Q: What is the target, and where does the binder sit?

A: The target is a VOC domain-containing protein. A helical minibinder of 80 residues lies across several of its strands and loops, mainly using its second helix. All structures and binding effects described here are computed, not measured.

Q: These are the starting sequences.

Target: MERVNGIGGYFLRASDPDALSAWYQDRLGVDTTEGVWRQEAGPTVVAAFEAETDYFGERADGFGRQQTMLNFRVDDLDAMLEQLQAAEADVDDEIQEMEGIGRFGWVTDPEGNRIELWEPAPETLGDPDAEG

Binder: MSEEELRREIERAIREVVEIAREIAREDPSKRDEVLMLLARAKVIYAQYKSLEKQVRAFRRLLRLARRILREAREERRRR

Each trial is compared with the best design so far. What does K43W/Q48Y do?

A: It ranks far lower, with no reliable pose. In helix 2, binder Lys43 hydrogen-bonds to target Tyr55 and Gln96 and pairs with Glu116, while binder Gln48 bonds to the backbone of target Ala48. Bulky rings probably cannot reproduce these links, though either replacement could be responsible.

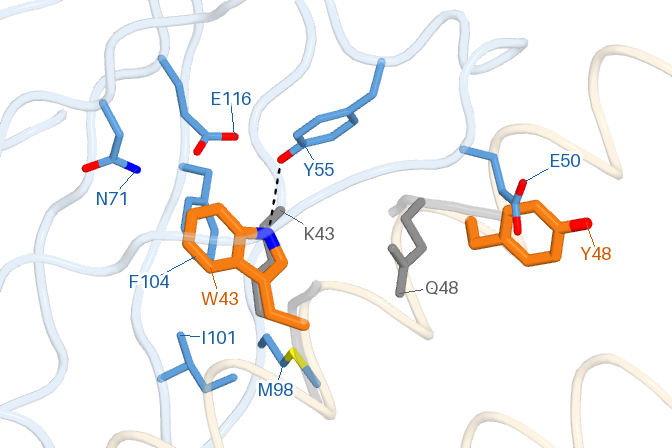
K43W/Q48Y near target Tyr55, Met98 and Glu116, with old side chains gray, new ones orange and target residues blue. Throughout, dashed lines are the polar contacts of just the one model drawn; the text counts only contacts that most of the models share.

Q: What about R32E/Y46N, also in helix 2?

A: Predicted binding is essentially unchanged. Binder position 32 goes from no steady contact to grazing target Leu125 and Gly126. Binder Asn46 keeps the tyrosine's contact with target Met98 but loses Gln96, suggesting that the ring is dispensable.

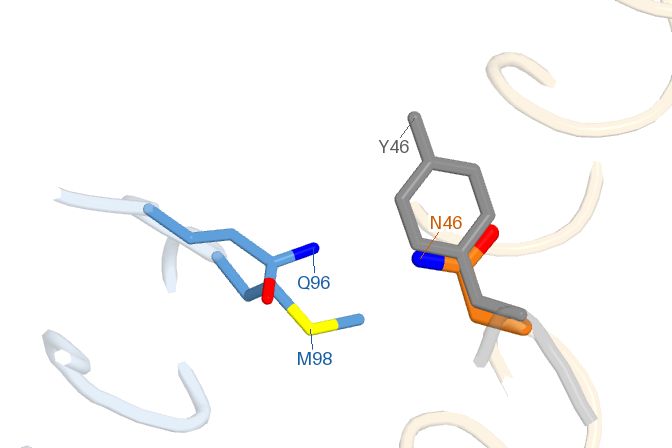
Y46N beside target Gln96 and Met98.

Q: And V18I/R32F?

A: The pair underperforms in silico, and its placement is uncertain. Binder Val18 in helix 1 rests against target Ile101, while binder Arg32 has no steady partner. Isoleucine might crowd that contact, but the two effects cannot be separated.

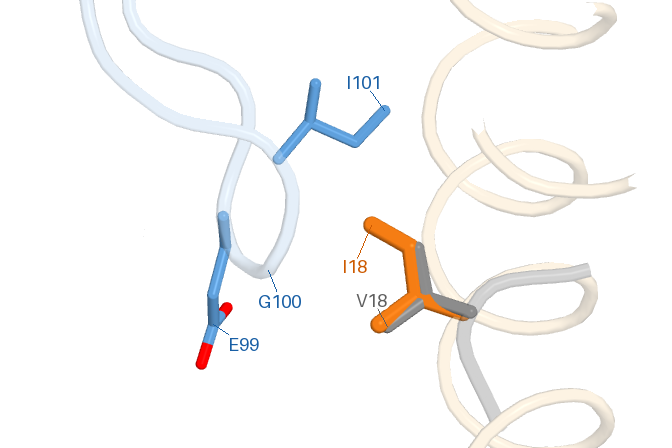
V18I near target Gly100 and Ile101.

Q: How does R22Y fare in helix 1?

A: It ranks about level. Binder Arg22 gives up a salt bridge to target Glu123, while the tyrosine lies against that residue and hydrogen-bonds to the backbone of Gly100, apparently an even trade.

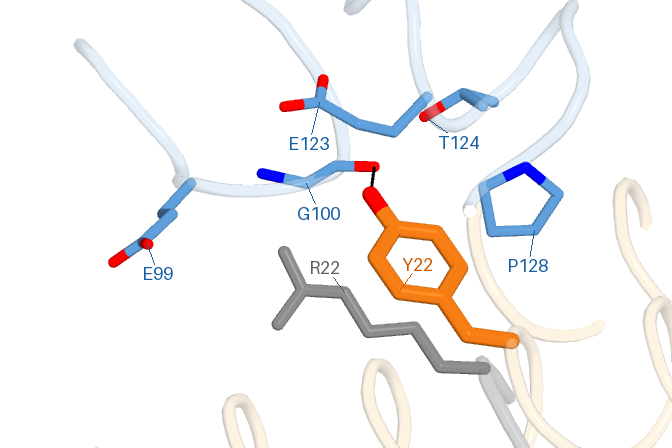
R22Y near target Gly100 and Glu123.

Q: What of R22Y/K50Y?

A: The prediction is again about even, although the pose shifts. Binder Tyr22 touches target Gly100, Glu123 and Thr124. In the loop after helix 2, binder position 50 exchanges a salt bridge with target Asp54 for packing against Glu50. The starting design remains the reference.

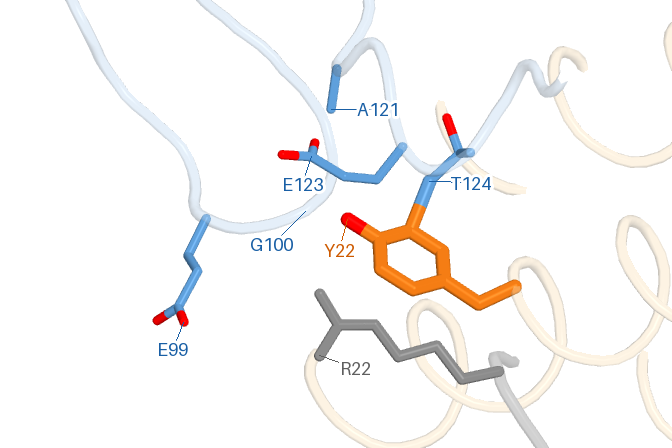
R22Y near target Gly100, Glu123 and Thr124.

Q: What does K54R do in helix 3?

A: Predicted binding is sharply reduced, and no dependable pose emerges. Binder Lys54 forms a salt bridge with target Glu50. Arginine keeps the charge, so its broader tip may fit poorly.

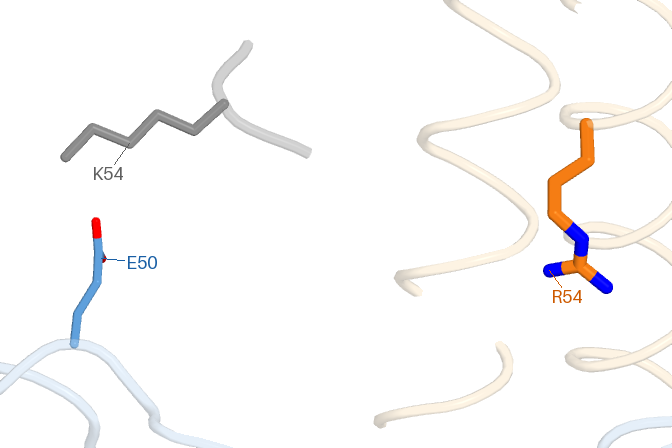
K54R beside target Glu50, with the variant laid onto the earlier design's pose.

Q: And K50S?

A: It comes out far ahead in the prediction and is carried forward. Binder Ser50 hydrogen-bonds to target Glu50, replacing the lysine's salt bridge to Asp54. A short polar side chain may let the loop settle closer. Elsewhere, binder Arg22 moves from target Glu123 to Thr124, and binder Arg32 and Asp33 reach target Leu125 and Pro43, respectively.

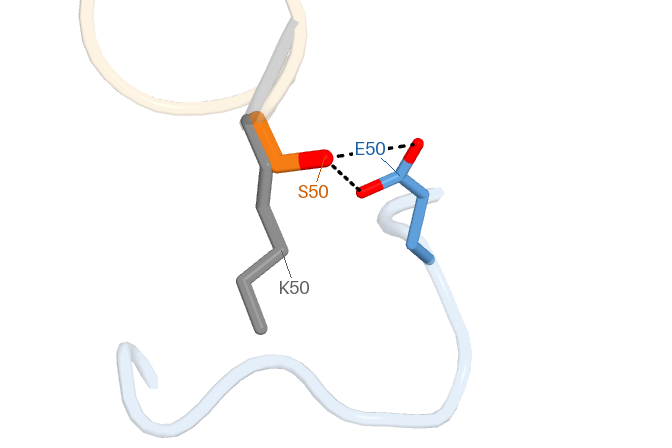
K50S beside target Glu50, with the old binder laid onto the new pose.

Q: How does R22H compare?

A: It ranks lower. Arginine and histidine at this binder position both touch target Thr124, so the contacts leave the drop unexplained.

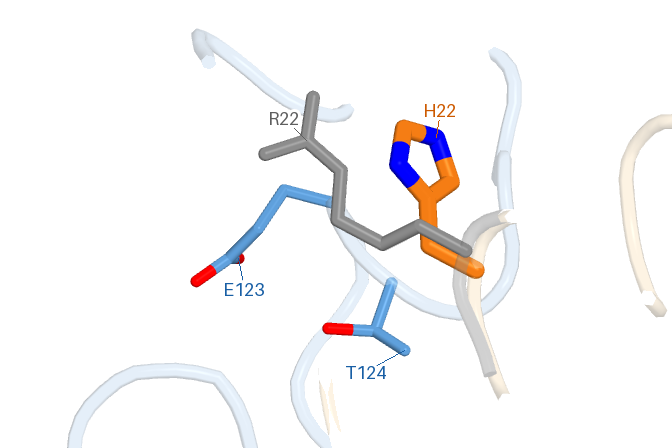
R22H near target Glu123 and Thr124.

Q: What happens with A40Q/V44I in helix 2?

A: Predicted binding is improved, and both replacements stay. Binder Gln40 keeps alanine's contact with target Trp118, adds Val45 and hydrogen-bonds to Asn71. Binder Ile44 keeps target Phe49 and trades Val45 for Tyr55. The larger side chains plausibly fill the site better, though neither earns the credit alone. The gain comes despite binder Lys43 losing its salt bridge to target Glu116.

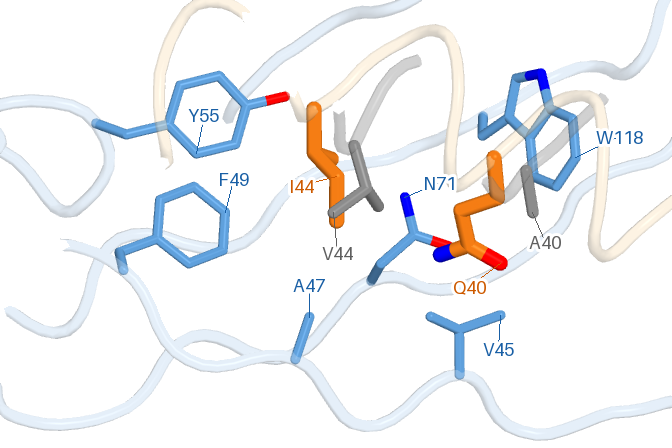
A40Q/V44I among target Val45, Phe49, Tyr55, Asn71 and Trp118.

Q: And I44A/S50D?

A: This pair falls behind in the prediction. Binder Ala44 only brushes target Ala47 and Phe49, where isoleucine packed against Phe49 and Tyr55. Binder Asp50 loses serine's hydrogen bonds and brings a negative charge close to target Glu50. Lost packing and repulsion could both contribute.

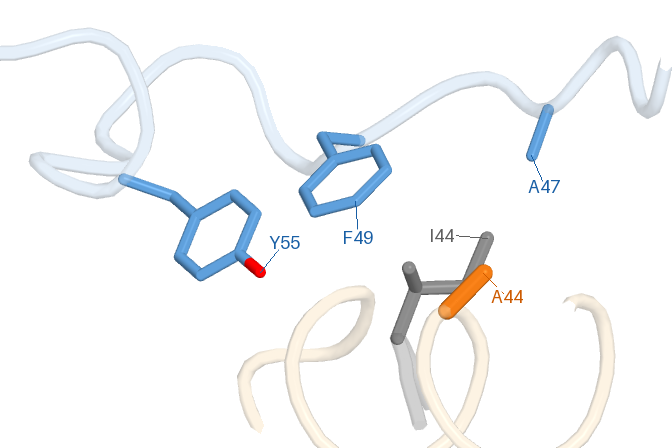
I44A near target Ala47, Phe49 and Tyr55.

Q: What does M37H do in helix 2?

A: The ranking hardly moves, so it is not kept. Binder Met37 rests on target Val45, whereas histidine only skims Pro43 and Val45. Binder Arg41 now reaches target Val45, perhaps compensating.

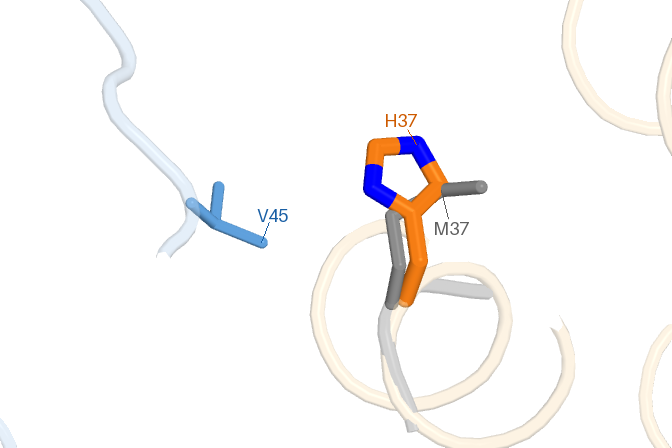
M37H beside target Val45.

Q: What about E16R/M37H?

A: Predicted binding is much the same. Binder position 16 in helix 1 has no steady target contact with either charge, and binder His37 again just grazes target Pro43 and Val45.

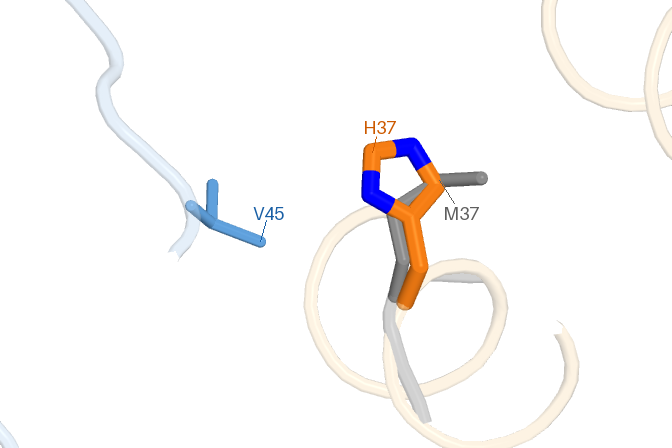
M37H, from the E16R/M37H pair, beside target Val45.

Q: And A21V in helix 1?

A: It underperforms in silico. Binder Ala21 scarcely touches target Thr124, and valine packs against it. Added contact need not help: a branched side chain may crowd this spot, and it favors a helix less than alanine does.

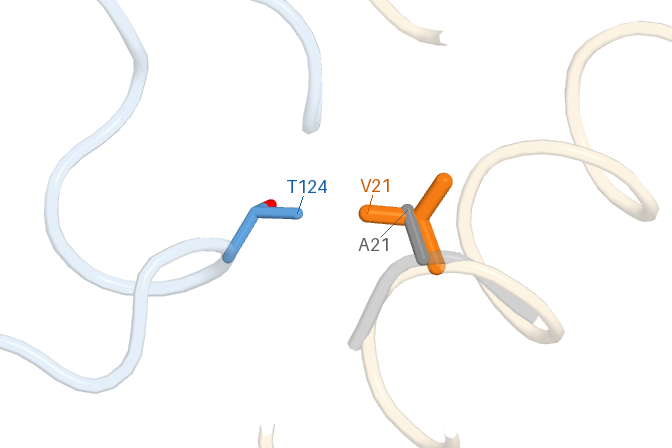
A21V beside target Thr124.

Q: How does M37H/Y46K fare?

A: It outperforms the best design so far in silico, and both replacements are adopted. Binder His37 packs against target Val45, as methionine did, and binder Arg41 joins it. Binder Tyr46 only brushed target Met98, and lysine has no steady contact. Since M37H alone is neutral, Y46K seems to make the difference, at least alongside His37. Lysine may suit this acidic target's overall charge, but no direct contact shows that.

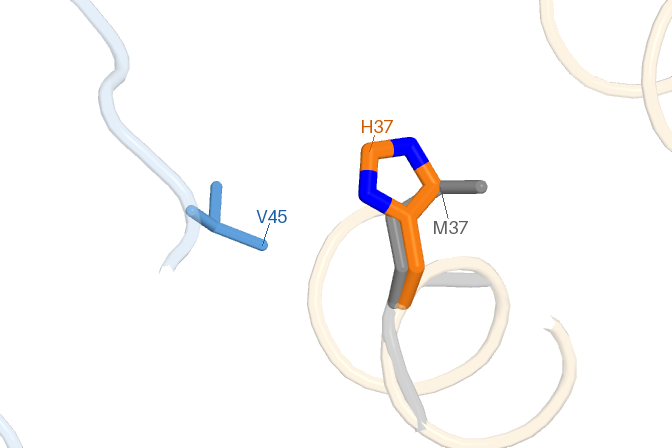
M37H, from the M37H/Y46K pair, beside target Val45.

Q: What does K43P do?

A: It ranks far lower. Proline still touches target Met98 and Phe104 and adds Ile101, but loses lysine's hydrogen bonds to Tyr55 and Gln96. It may also distort helix 2, which would fit binder Tyr49 and Lys54 both losing contact with target Glu50.

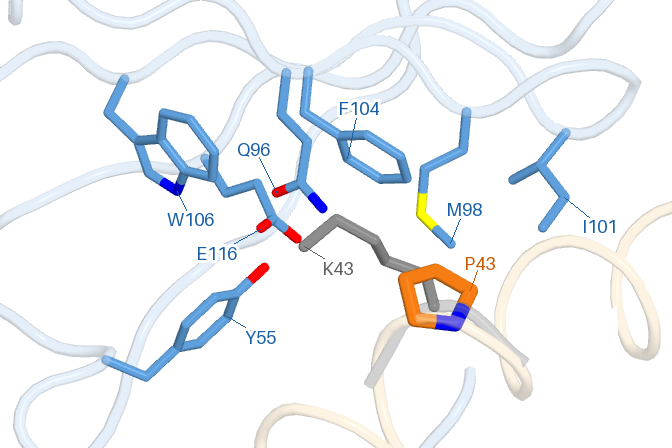
K43P among target Tyr55, Gln96, Met98, Ile101 and Phe104.

Q: And D33E/I44V, both in helix 2?

A: Predicted binding is reduced. Binder position 33 still touches target Gly42 and Pro43, and binder position 44 still meets target Phe49. However, binder Ala47 and Gln48 lose backbone hydrogen bonds to target Thr53 and Glu50, respectively. The helix end may sit less snugly, though neither replacement is isolated.

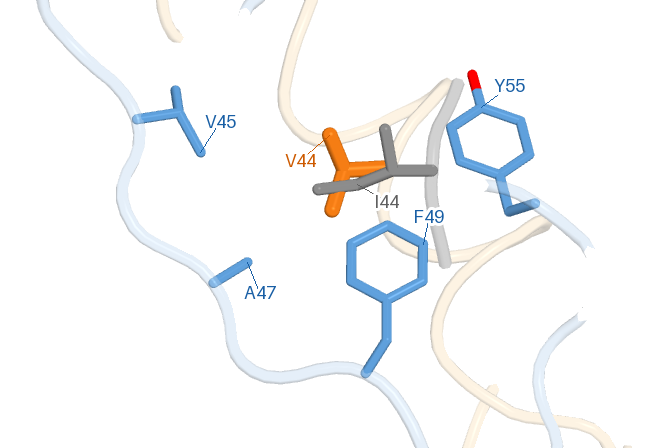
I44V near target Val45, Phe49 and Tyr55.

Q: What of Y49L?

A: It comes out far behind in the prediction, without a trustworthy pose. Binder Tyr49, in the loop after helix 2, lies against target Glu50. Leucine may lack the flat surface needed for that contact or for shaping the loop.

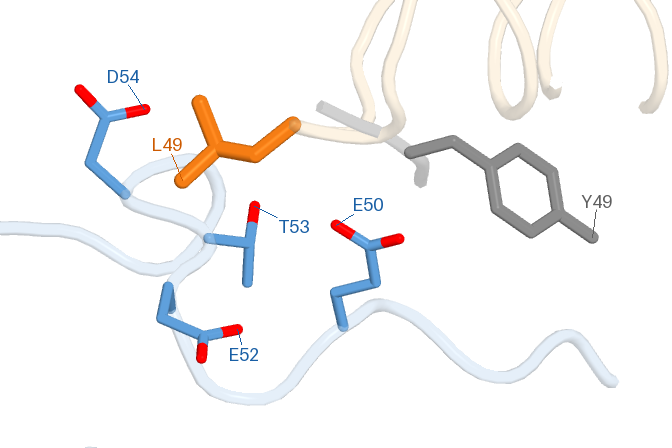
Y49L near target Glu50, Thr53 and Asp54, with the variant laid onto the earlier design's pose.

Q: Which design is best overall?

A: The one carrying M37H/A40Q/V44I/Y46K/K50S. It ranks far above the start, with a confidently predicted interface.

Its sequence is: MSEEELRREIERAIREVVEIAREIAREDPSKRDEVLHLLQRAKIIKAQYSSLEKQVRAFRRLLRLARRILREAREERRRR

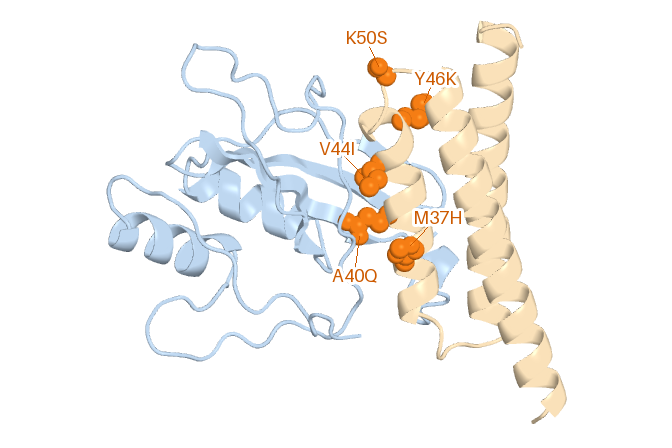
The final complex, with the target pale blue, the binder pale orange and side chains that differ from the start as orange spheres.

Q: What does this target want from a binder?

A: The predictions favor a cluster of contacts around target Glu50: on the binder, an aromatic Tyr49, a small polar Ser50 and a positive Lys54, with Gln48 bonding to the neighboring target backbone.

Along binder helix 2, they favor hydrophobic Leu36 and Leu39 against target Trp118, and Lys43 reaching target Tyr55 and Gln96. As a pair, they favor binder Gln40 bonding to target Asn71 and binder Ile44 covering target Phe49. Binder positions 16 and 37 appear more tolerant, and position 46 needs no ring, with lysine favored there alongside His37.

On the binder, the predictions argue against proline at 43, leucine at 49, arginine at 54, valine at 21 and histidine at 22. Less certainly, because these come only in pairs, they disfavor bulky rings at 43 and 48, a smaller side chain at 44 and a negative charge at 50.